The target is an MmcQ/YjbR family DNA-binding protein from a Chloroflexota bacterium.

Target sequence: MPEFTHDPEMEPVLDNLMAGMPHVTKGKMFGYPGYKVNGKLAVGLFDVGLTAKVGAEKAQEVIGQPGVQAFEPMPGRVWKDWVHIVEDNLDDYAKHRALYEFAVQYVAENG

Starting nanobody, numbered sequentially along its chain: QVQLVESGGGLVQAGGSLRLSCAASGITLPIYIMGWYRQAPGKERELVAGIITLSGRPYYADSVKGRFTISRDNAKNTVYLQMNSLKPEDTAVYYCAALLDGSHVELYWGQGTQVTVSS

Modelled complex:
């Protein structure tokens, strides 16, 4: 596993959450697992937690809810279309299922 | 248009060294990660080393740890792979790859450079 830090316990969590999602394909980019729609990343692992591409409008609506924050992979560089989902308990990632589903649909429609 | 240009491949005896370079040009978005994959005949392309451009944090595959060193020159948008103590098993085409930040999260690939390690 690459040292571009993701928790190895998170890959089975991601796989379980994305099981049954239509039209997704699993892939990796520099060792980070993620699920793509039409070749474009929709939900993925990163350093800590999960990332989801929901578009800037949806991101603005949900950022600040418990476990949902802006995605800033490098200091000073916020990816406006994305949210970063972080939970202390692995079971709690399932609470955000509607957001993962939204991301799959968003990428299917918008790329 | 983003281009990644590799150089520094060649033929070397086992135990020898090579230094690969990859220069990125046509960059309109920041590069988040740059690094190297390799593909040996009959095998899948595998990640060898990577570096997060801003922090300089490296990654190495277990098979190359202690022998290979990745480094960067951000002013030149260039990464280097110093390959020491080369083994015949390191023989492969080495591809530069880059992940740009922004709305489209995609890997960009170079053309590849052949590294051949003879026993």
């Amino acid at each position: 596993m690459p040292e571009f830090t993701h928790d190895p316990e998170m890959e089975p969590v991601l796989d379980n959450l994305m099981a049954g999602m239509p039209h997704v394909t699993k892939g990796k980019m520099f060792g980070y697992p993620g699920y793509k729609v039409n070749g474009k990343l929709a939900v993925g692992l990163f350093d800590v937690g999960l990332t989801a591409k929901v578009g800037a409008e949806k991101a603005q609506e949900v950022i600040g809810q418990p476990g949902v924050q802006a995605f800033e992979p490098m200091p000073g560089r916020v990816w406006k279309d994305w949210v970063h989902i972080v939970e202390d308990n692995l079971d709690d990632y399932a609470k955000h299922r509607a957001l993962y589903e939204f991301a799959v649909q968003y990428v299917a429609e918008n790329g | 248009q983003v281009q990644l240009v590799e150089s520094g491949g060649g033929l070397v005896q086992a135990g020898g060294s090579l230094r690969l370079s990859c220069a990125a040009s046509g960059i309109t978005l920041p590069i988040y990660i740059m690094g190297w994959y390799r593909q040996a005949p009959g095998k899948e392309r595998e990640l060898v080393a990577g570096i997060i451009t801003l922090s300089g944090r490296p990654y190495y595959a277990d098979s190359v740890k202690g022998r290979f060193t990745i480094s960067r020159d951000n002013a030149k948008n260039t990464v280097y792979l110093q390959m020491n103590s080369l083994k015949p098993e390191d023989t492969a085409v080495y591809y530069c790859a880059a992940l740009l930040d922004g709305s489209h999260v995609e890997l960009y690939w170079g053309q590849g450079t052949q590294v051949t390690v003879s026993s």

Every structure and every shift in binding described here comes from computation, and none has been measured.

What happens if the first trial makes two changes to the nanobody, I33→R in CDR1 and Y59→H in CDR2? I33 rests against the target's F4 and F30, and Y59 also leans on F4.

Prediction: A large loss of affinity is expected, so the starting design remains the parent sequence, the one on which the next changes are made. The model cannot place this variant reliably. A charged arginine between aromatic rings is a plausible problem, though either change could be responsible.

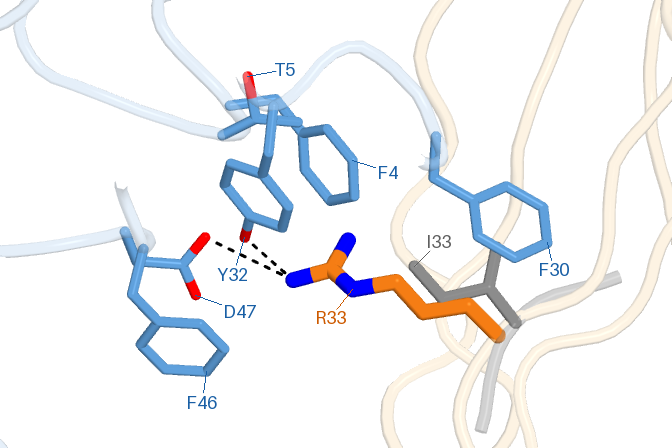
I33→R near target F4, F30 and Y32, with the old side chain in gray, the new one in orange and target residues in blue. Here and below, any dashes link polar atoms that lie close in one sampled model; the text counts only contacts that most of the models share.

What does Y59→M do alone, replacing the tyrosine that lies against target F4?

Prediction: Affinity is expected to stay about the same, and the change is not kept. Methionine meets F4 too, which suggests that a flexible hydrophobic chain can stand in for the ring.

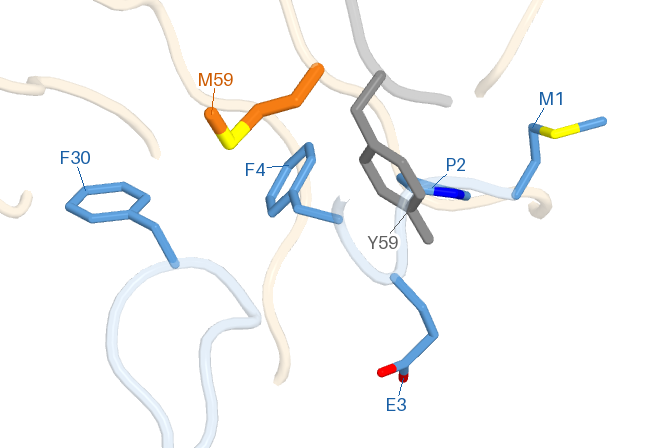
Y59→M beside target E3, F4 and F30.

How does the binder respond to G50→W, at a CDR2 glycine that only grazes target F4?

Prediction: It is far less likely to bind, by the model, and glycine stays. No dependable complex emerges. The largest side chain probably finds too little room where there was only a hydrogen.

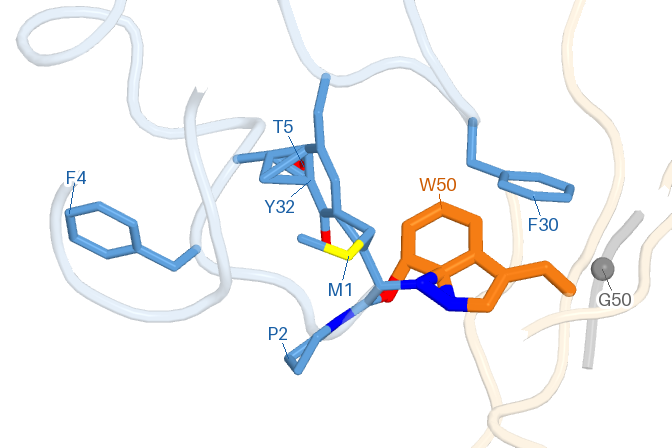
G50→W among target F4, F30 and Y32.

And I51→Y, one step along CDR2, where the isoleucine also has only marginal contact with target F4?

Prediction: This is a predicted loss, so the parent sequence stands. Tyrosine hardly reaches F4 either, and binder R57 gains a salt bridge to target E3. These contacts do not explain the decline.

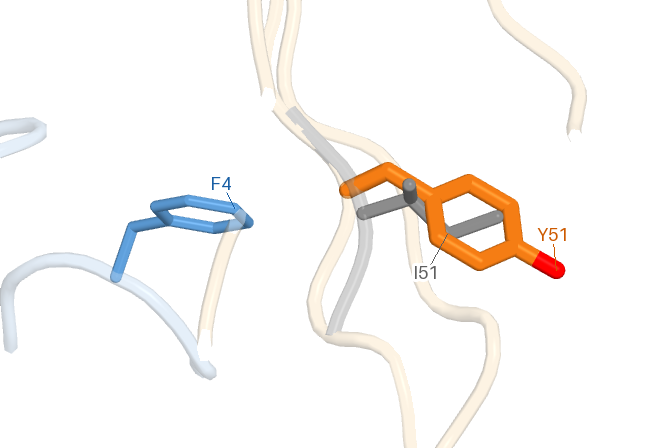
I51→Y with target F4.

What about I52→R, which puts a positive charge in place of a CDR2 isoleucine resting on target F4?

Prediction: The change is expected to enhance affinity and joins the parent sequence. Arginine still lies against F4, while adding a hydrogen bond to target Y32 and a salt bridge to target D47. Elsewhere, binder D101 settles against target R77. Arginine likely suits position 52 because its hydrocarbon stem does the isoleucine's job while its charged tip reaches polar partners beyond.

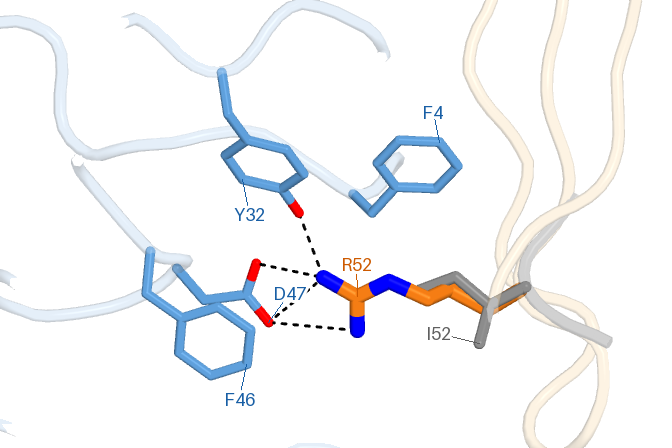
I52→R with target F4, Y32, F46 and D47.

Does removing a hydroxyl with Y32→F matter? This is the binder's own Y32, in CDR1, and it sits against target P73, M74 and W79.

Prediction: The variant is more likely to bind, by the model, and becomes the parent sequence. Phenylalanine keeps those neighbors and adds target F46, while binder P58 comes to rest on target M1. This largely nonpolar patch seems to prefer a plain ring, perhaps because a hydroxyl is costly to shield from water.

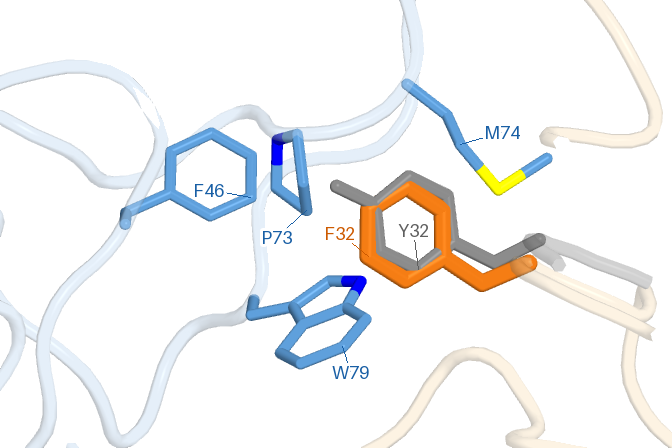
Binder Y32→F with target F46, P73, M74 and W79.

What follows from pairing I33→W with M34→H in CDR1? I33 contacts target F4 and F30, whereas M34 only brushes F30.

Prediction: The pair brings a large predicted loss and is dropped. The model finds no convincing bound arrangement. Tryptophan may be too bulky, or histidine may disturb a position that usually faces the nanobody's core, and this trial cannot separate the two.

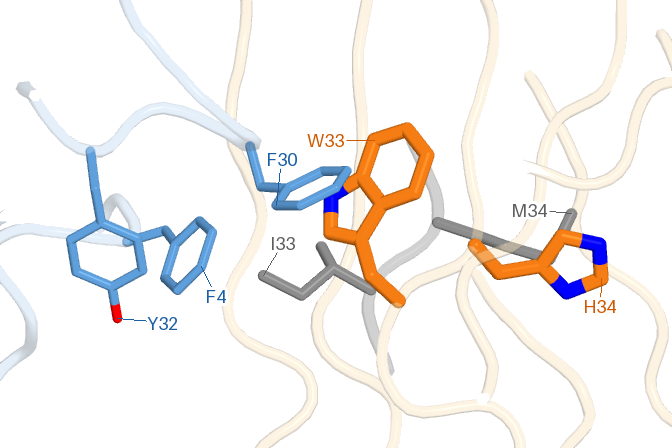
I33→W and M34→H near target F4, F30 and Y32.

What if I33→W comes with P58→L instead? Alongside the I33 contacts with target F4 and F30, this involves a CDR2 proline that touches target M1 and shares a backbone hydrogen bond with F4.

Prediction: Affinity is expected to fall sharply, and neither change is kept. Again the placement is too uncertain to read contacts from. Every variant that replaces I33 has fared this way, hinting at a tight fit for isoleucine, but each also carries a second change.

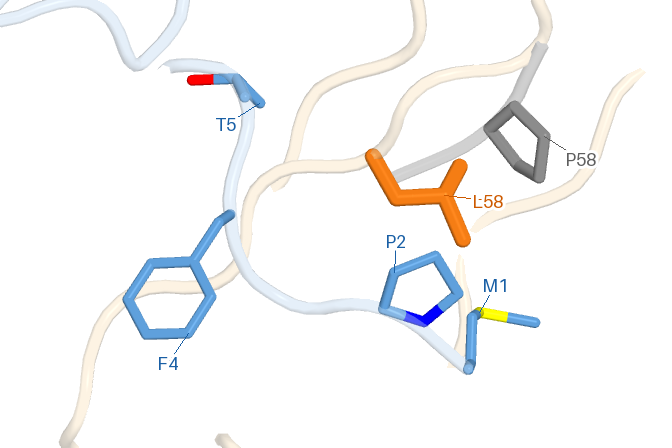
P58→L beside target M1, P2, F4 and T5.

How does a negative charge fare in CDR2 with I51→E, where the isoleucine scarcely meets target F4?

Prediction: Binding becomes much less likely, by the model, so I51 stays. Glutamate is just as peripheral to F4. Binder R57 loses its contact with target M1 and its hydrogen bonds to the P2 and E3 backbone, although it now leans on E3 and binder S55 hydrogen bonds to that residue. Since tyrosine is also disfavored here, I51 may support the shape of CDR2 from within.

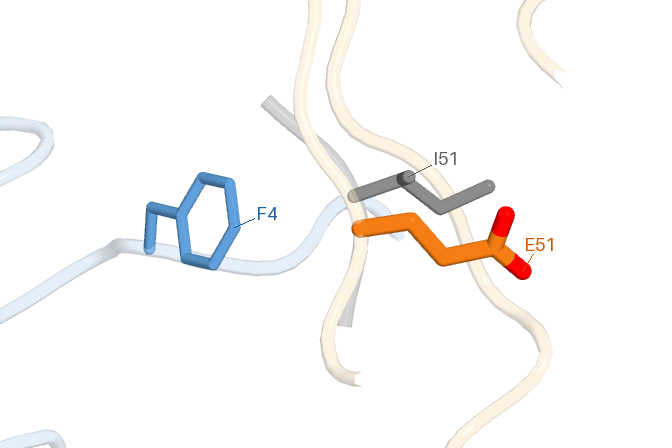
I51→E with target F4.

What comes of reverting R52→I while adding P58→T? R52 engages target F4, Y32, F46 and D47, and P58 meets target M1 and the F4 backbone.

Prediction: The result is a large predicted loss, leaving the parent sequence as it is. Isoleucine retains only F4, and threonine makes just glancing contact with target P2, E3 and F4. Binder R57 loses its hold on M1 and the nearby backbone, while binder V105 gains a backbone hydrogen bond with target L41. Giving up the arginine probably accounts for part of the loss, and the rigid proline may also help align CDR2.

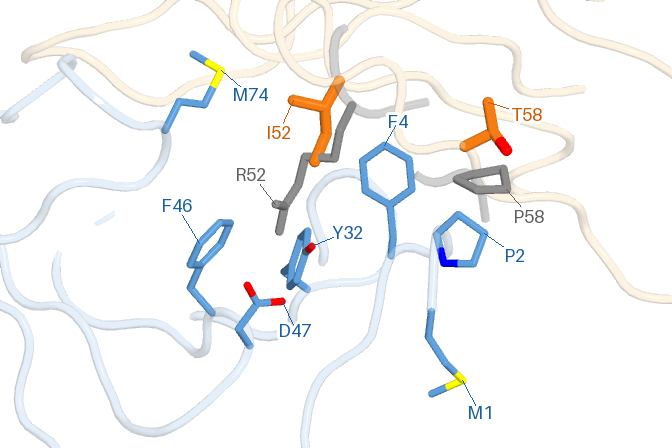
R52→I and P58→T with target M1, F4, Y32, F46 and D47.

Do larger side chains make a difference with P30→I in CDR1 and L100→Y in CDR3? P30 lies against target R77, and L100 only skims target W79.

Prediction: Expected affinity is essentially level, and the pair is set aside. Isoleucine keeps R77 and adds target M74, tyrosine remains at the fringe of W79, and binder L99 picks up target M29. Extra contacts do not always bring a predicted gain.

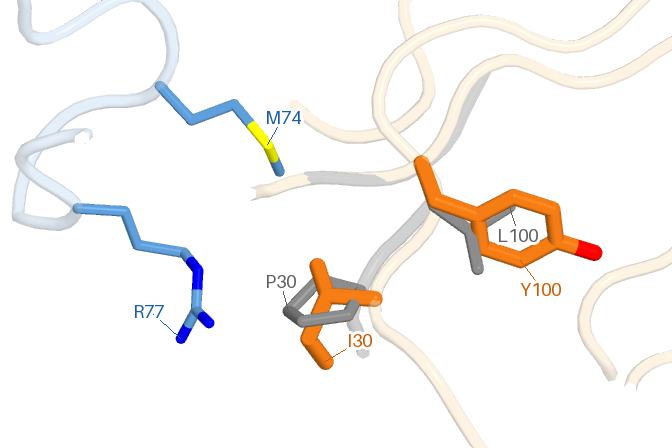
P30→I and L100→Y with target M74 and R77.

What does H104→N do in CDR3, where the histidine hydrogen bonds to target K53?

Prediction: The model sees no real difference, so histidine stays. Asparagine also hydrogen bonds to K53, suggesting that either acceptor can serve the lysine.

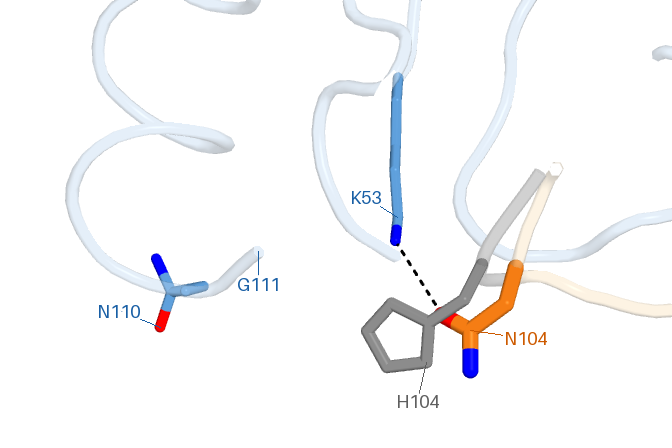
H104→N near target K53, N110 and G111.

Suppose Y59→M returns together with V105→A in CDR3? Y59 contacts target F4, and V105 nestles among target M29, L41, W79 and W82.

Prediction: Together they give a predicted gain, and both enter the parent sequence. Methionine keeps F4, while alanine touches only L41 and W82. Y59→M was neutral on an earlier parent sequence, which points toward the alanine or the combination, but V105→A is never tried alone. A smaller side chain might ease crowding, though the contacts themselves do not explain the gain.

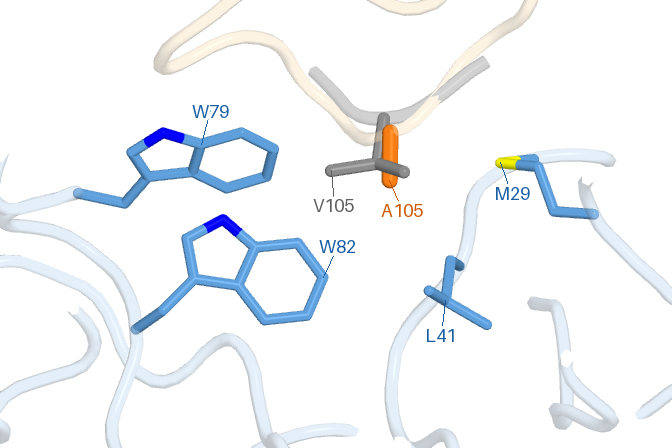
V105→A among target M29, L41, W79 and W82.

What is the effect of G56→R, at a CDR2 glycine just within reach of target M1?

Prediction: It is expected to reduce affinity and is discarded. The new arginine finds no lasting partner on the target. Binder R52 and S55 take up contacts with target E3, but R52 leaves target F46, and binder R57 lets go of target M1 and the P2 backbone. Glycine may permit a turn that keeps these neighbors in position.

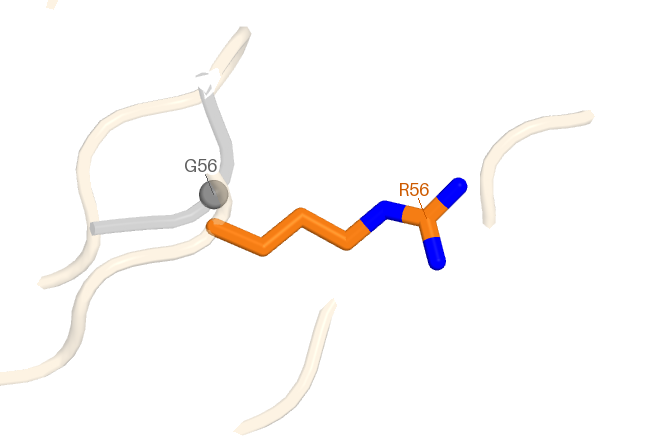
G56→R, with no target residue close enough to be drawn.

How about the conservative pair S55→T and H104→N? S55 in CDR2 lightly touches target M1, and H104 hydrogen bonds to target K53.

Prediction: The variant is about as likely to bind as the parent sequence, by the model, and is not adopted. Threonine stays at the edge of M1, and asparagine keeps the bond to K53. Binder L99 gains target M29 as binder F32 loses target W79. Both replacements appear to do much what the originals did.

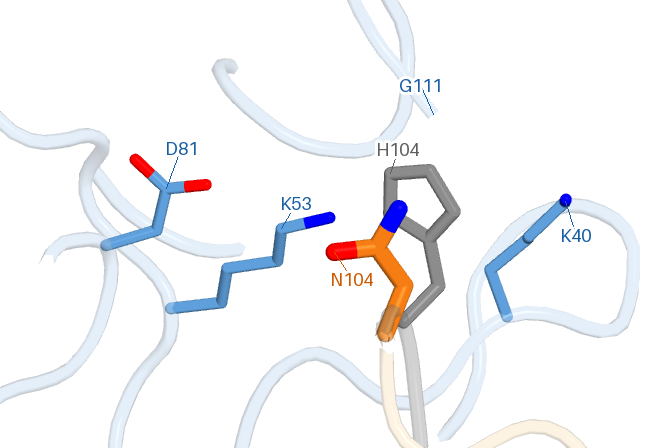
H104→N with target K40, K53, D81 and G111.

What happens with two acidic replacements, R57→E in CDR2 and H104→D in CDR3? R57 lies along target M1 and F4 and hydrogen bonds to the P2 and E3 backbone, while H104 bonds to target K53.

Prediction: The pair is expected to reduce affinity and is not carried forward. Aspartate forms a salt bridge with K53, but glutamate retains only F4. Binder Y60 loses its backbone hydrogen bond to target E3, and binder R52 and F32 lose target F46 and W79 respectively, though binder L99 gains target M29. R57→E is the likelier cause, since glutamate cannot donate the arginine's hydrogen bonds and may repel E3, but the trial does not isolate it.

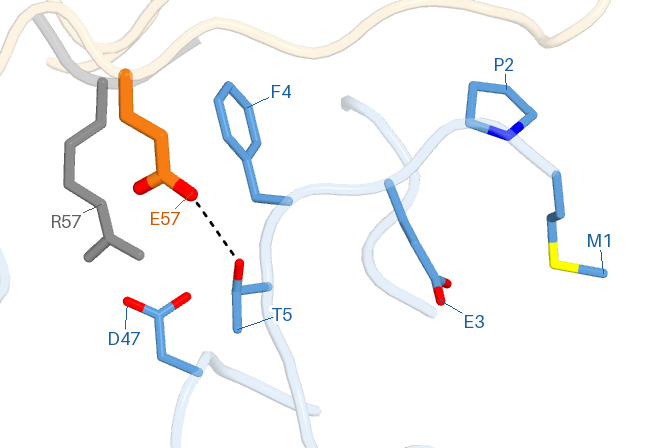
R57→E beside target M1, P2, E3 and F4.

The best design overall carries Y32→F, I52→R, Y59→M and V105→A. By the model, it is far more likely to bind than the starting nanobody, and its interface is predicted with confidence.

Final sequence: QVQLVESGGGLVQAGGSLRLSCAASGITLPIFIMGWYRQAPGKERELVAGIRTLSGRPMYADSVKGRFTISRDNAKNTVYLQMNSLKPEDTAVYYCAALLDGSHAELYWGQGTQVTVSS

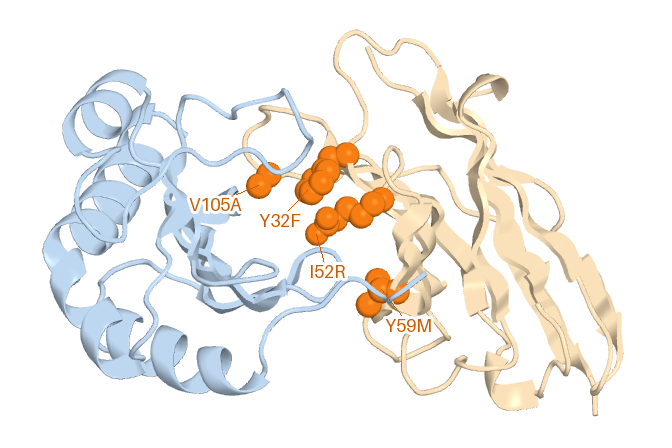
The whole final complex, with the target in pale blue, the binder in pale orange and the side chains that differ from the start as orange spheres.

For this target, the predictions favor a binder that covers exposed aromatic rings with well-fitted nonpolar side chains. Binder I33, Y37, L47, L99 and L107 surround target F30, while I33 and either methionine or tyrosine at 59 meet target F4. At binder position 32, phenylalanine is preferred to tyrosine against target F46, P73, M74 and W79. At 105, a small alanine beside target L41 and W82 is favored, at least in company with M59.

They also favor polar groups with a partner in reach. The clearest case is arginine at 52, which combines contact with target F4 and bonds to target Y32 and D47. Binder R57, P58, Y60 and K65 hold the target's N-terminal stretch in the modelled complex. In CDR3, D101 pairs with target R77 and E106 with target K40, and either histidine or asparagine at 104 serves target K53.

The predictions argue against tryptophan at binder G50, arginine at G56, and tyrosine or glutamate at I51, even though these positions hardly meet the target. Less certainly, because the changes come in pairs, they disfavor bulky or charged replacements for I33, the loss of P58 and a negative charge at 57. The favored designs appear to preserve the shape of CDR2 while refining the side chains that already face the target.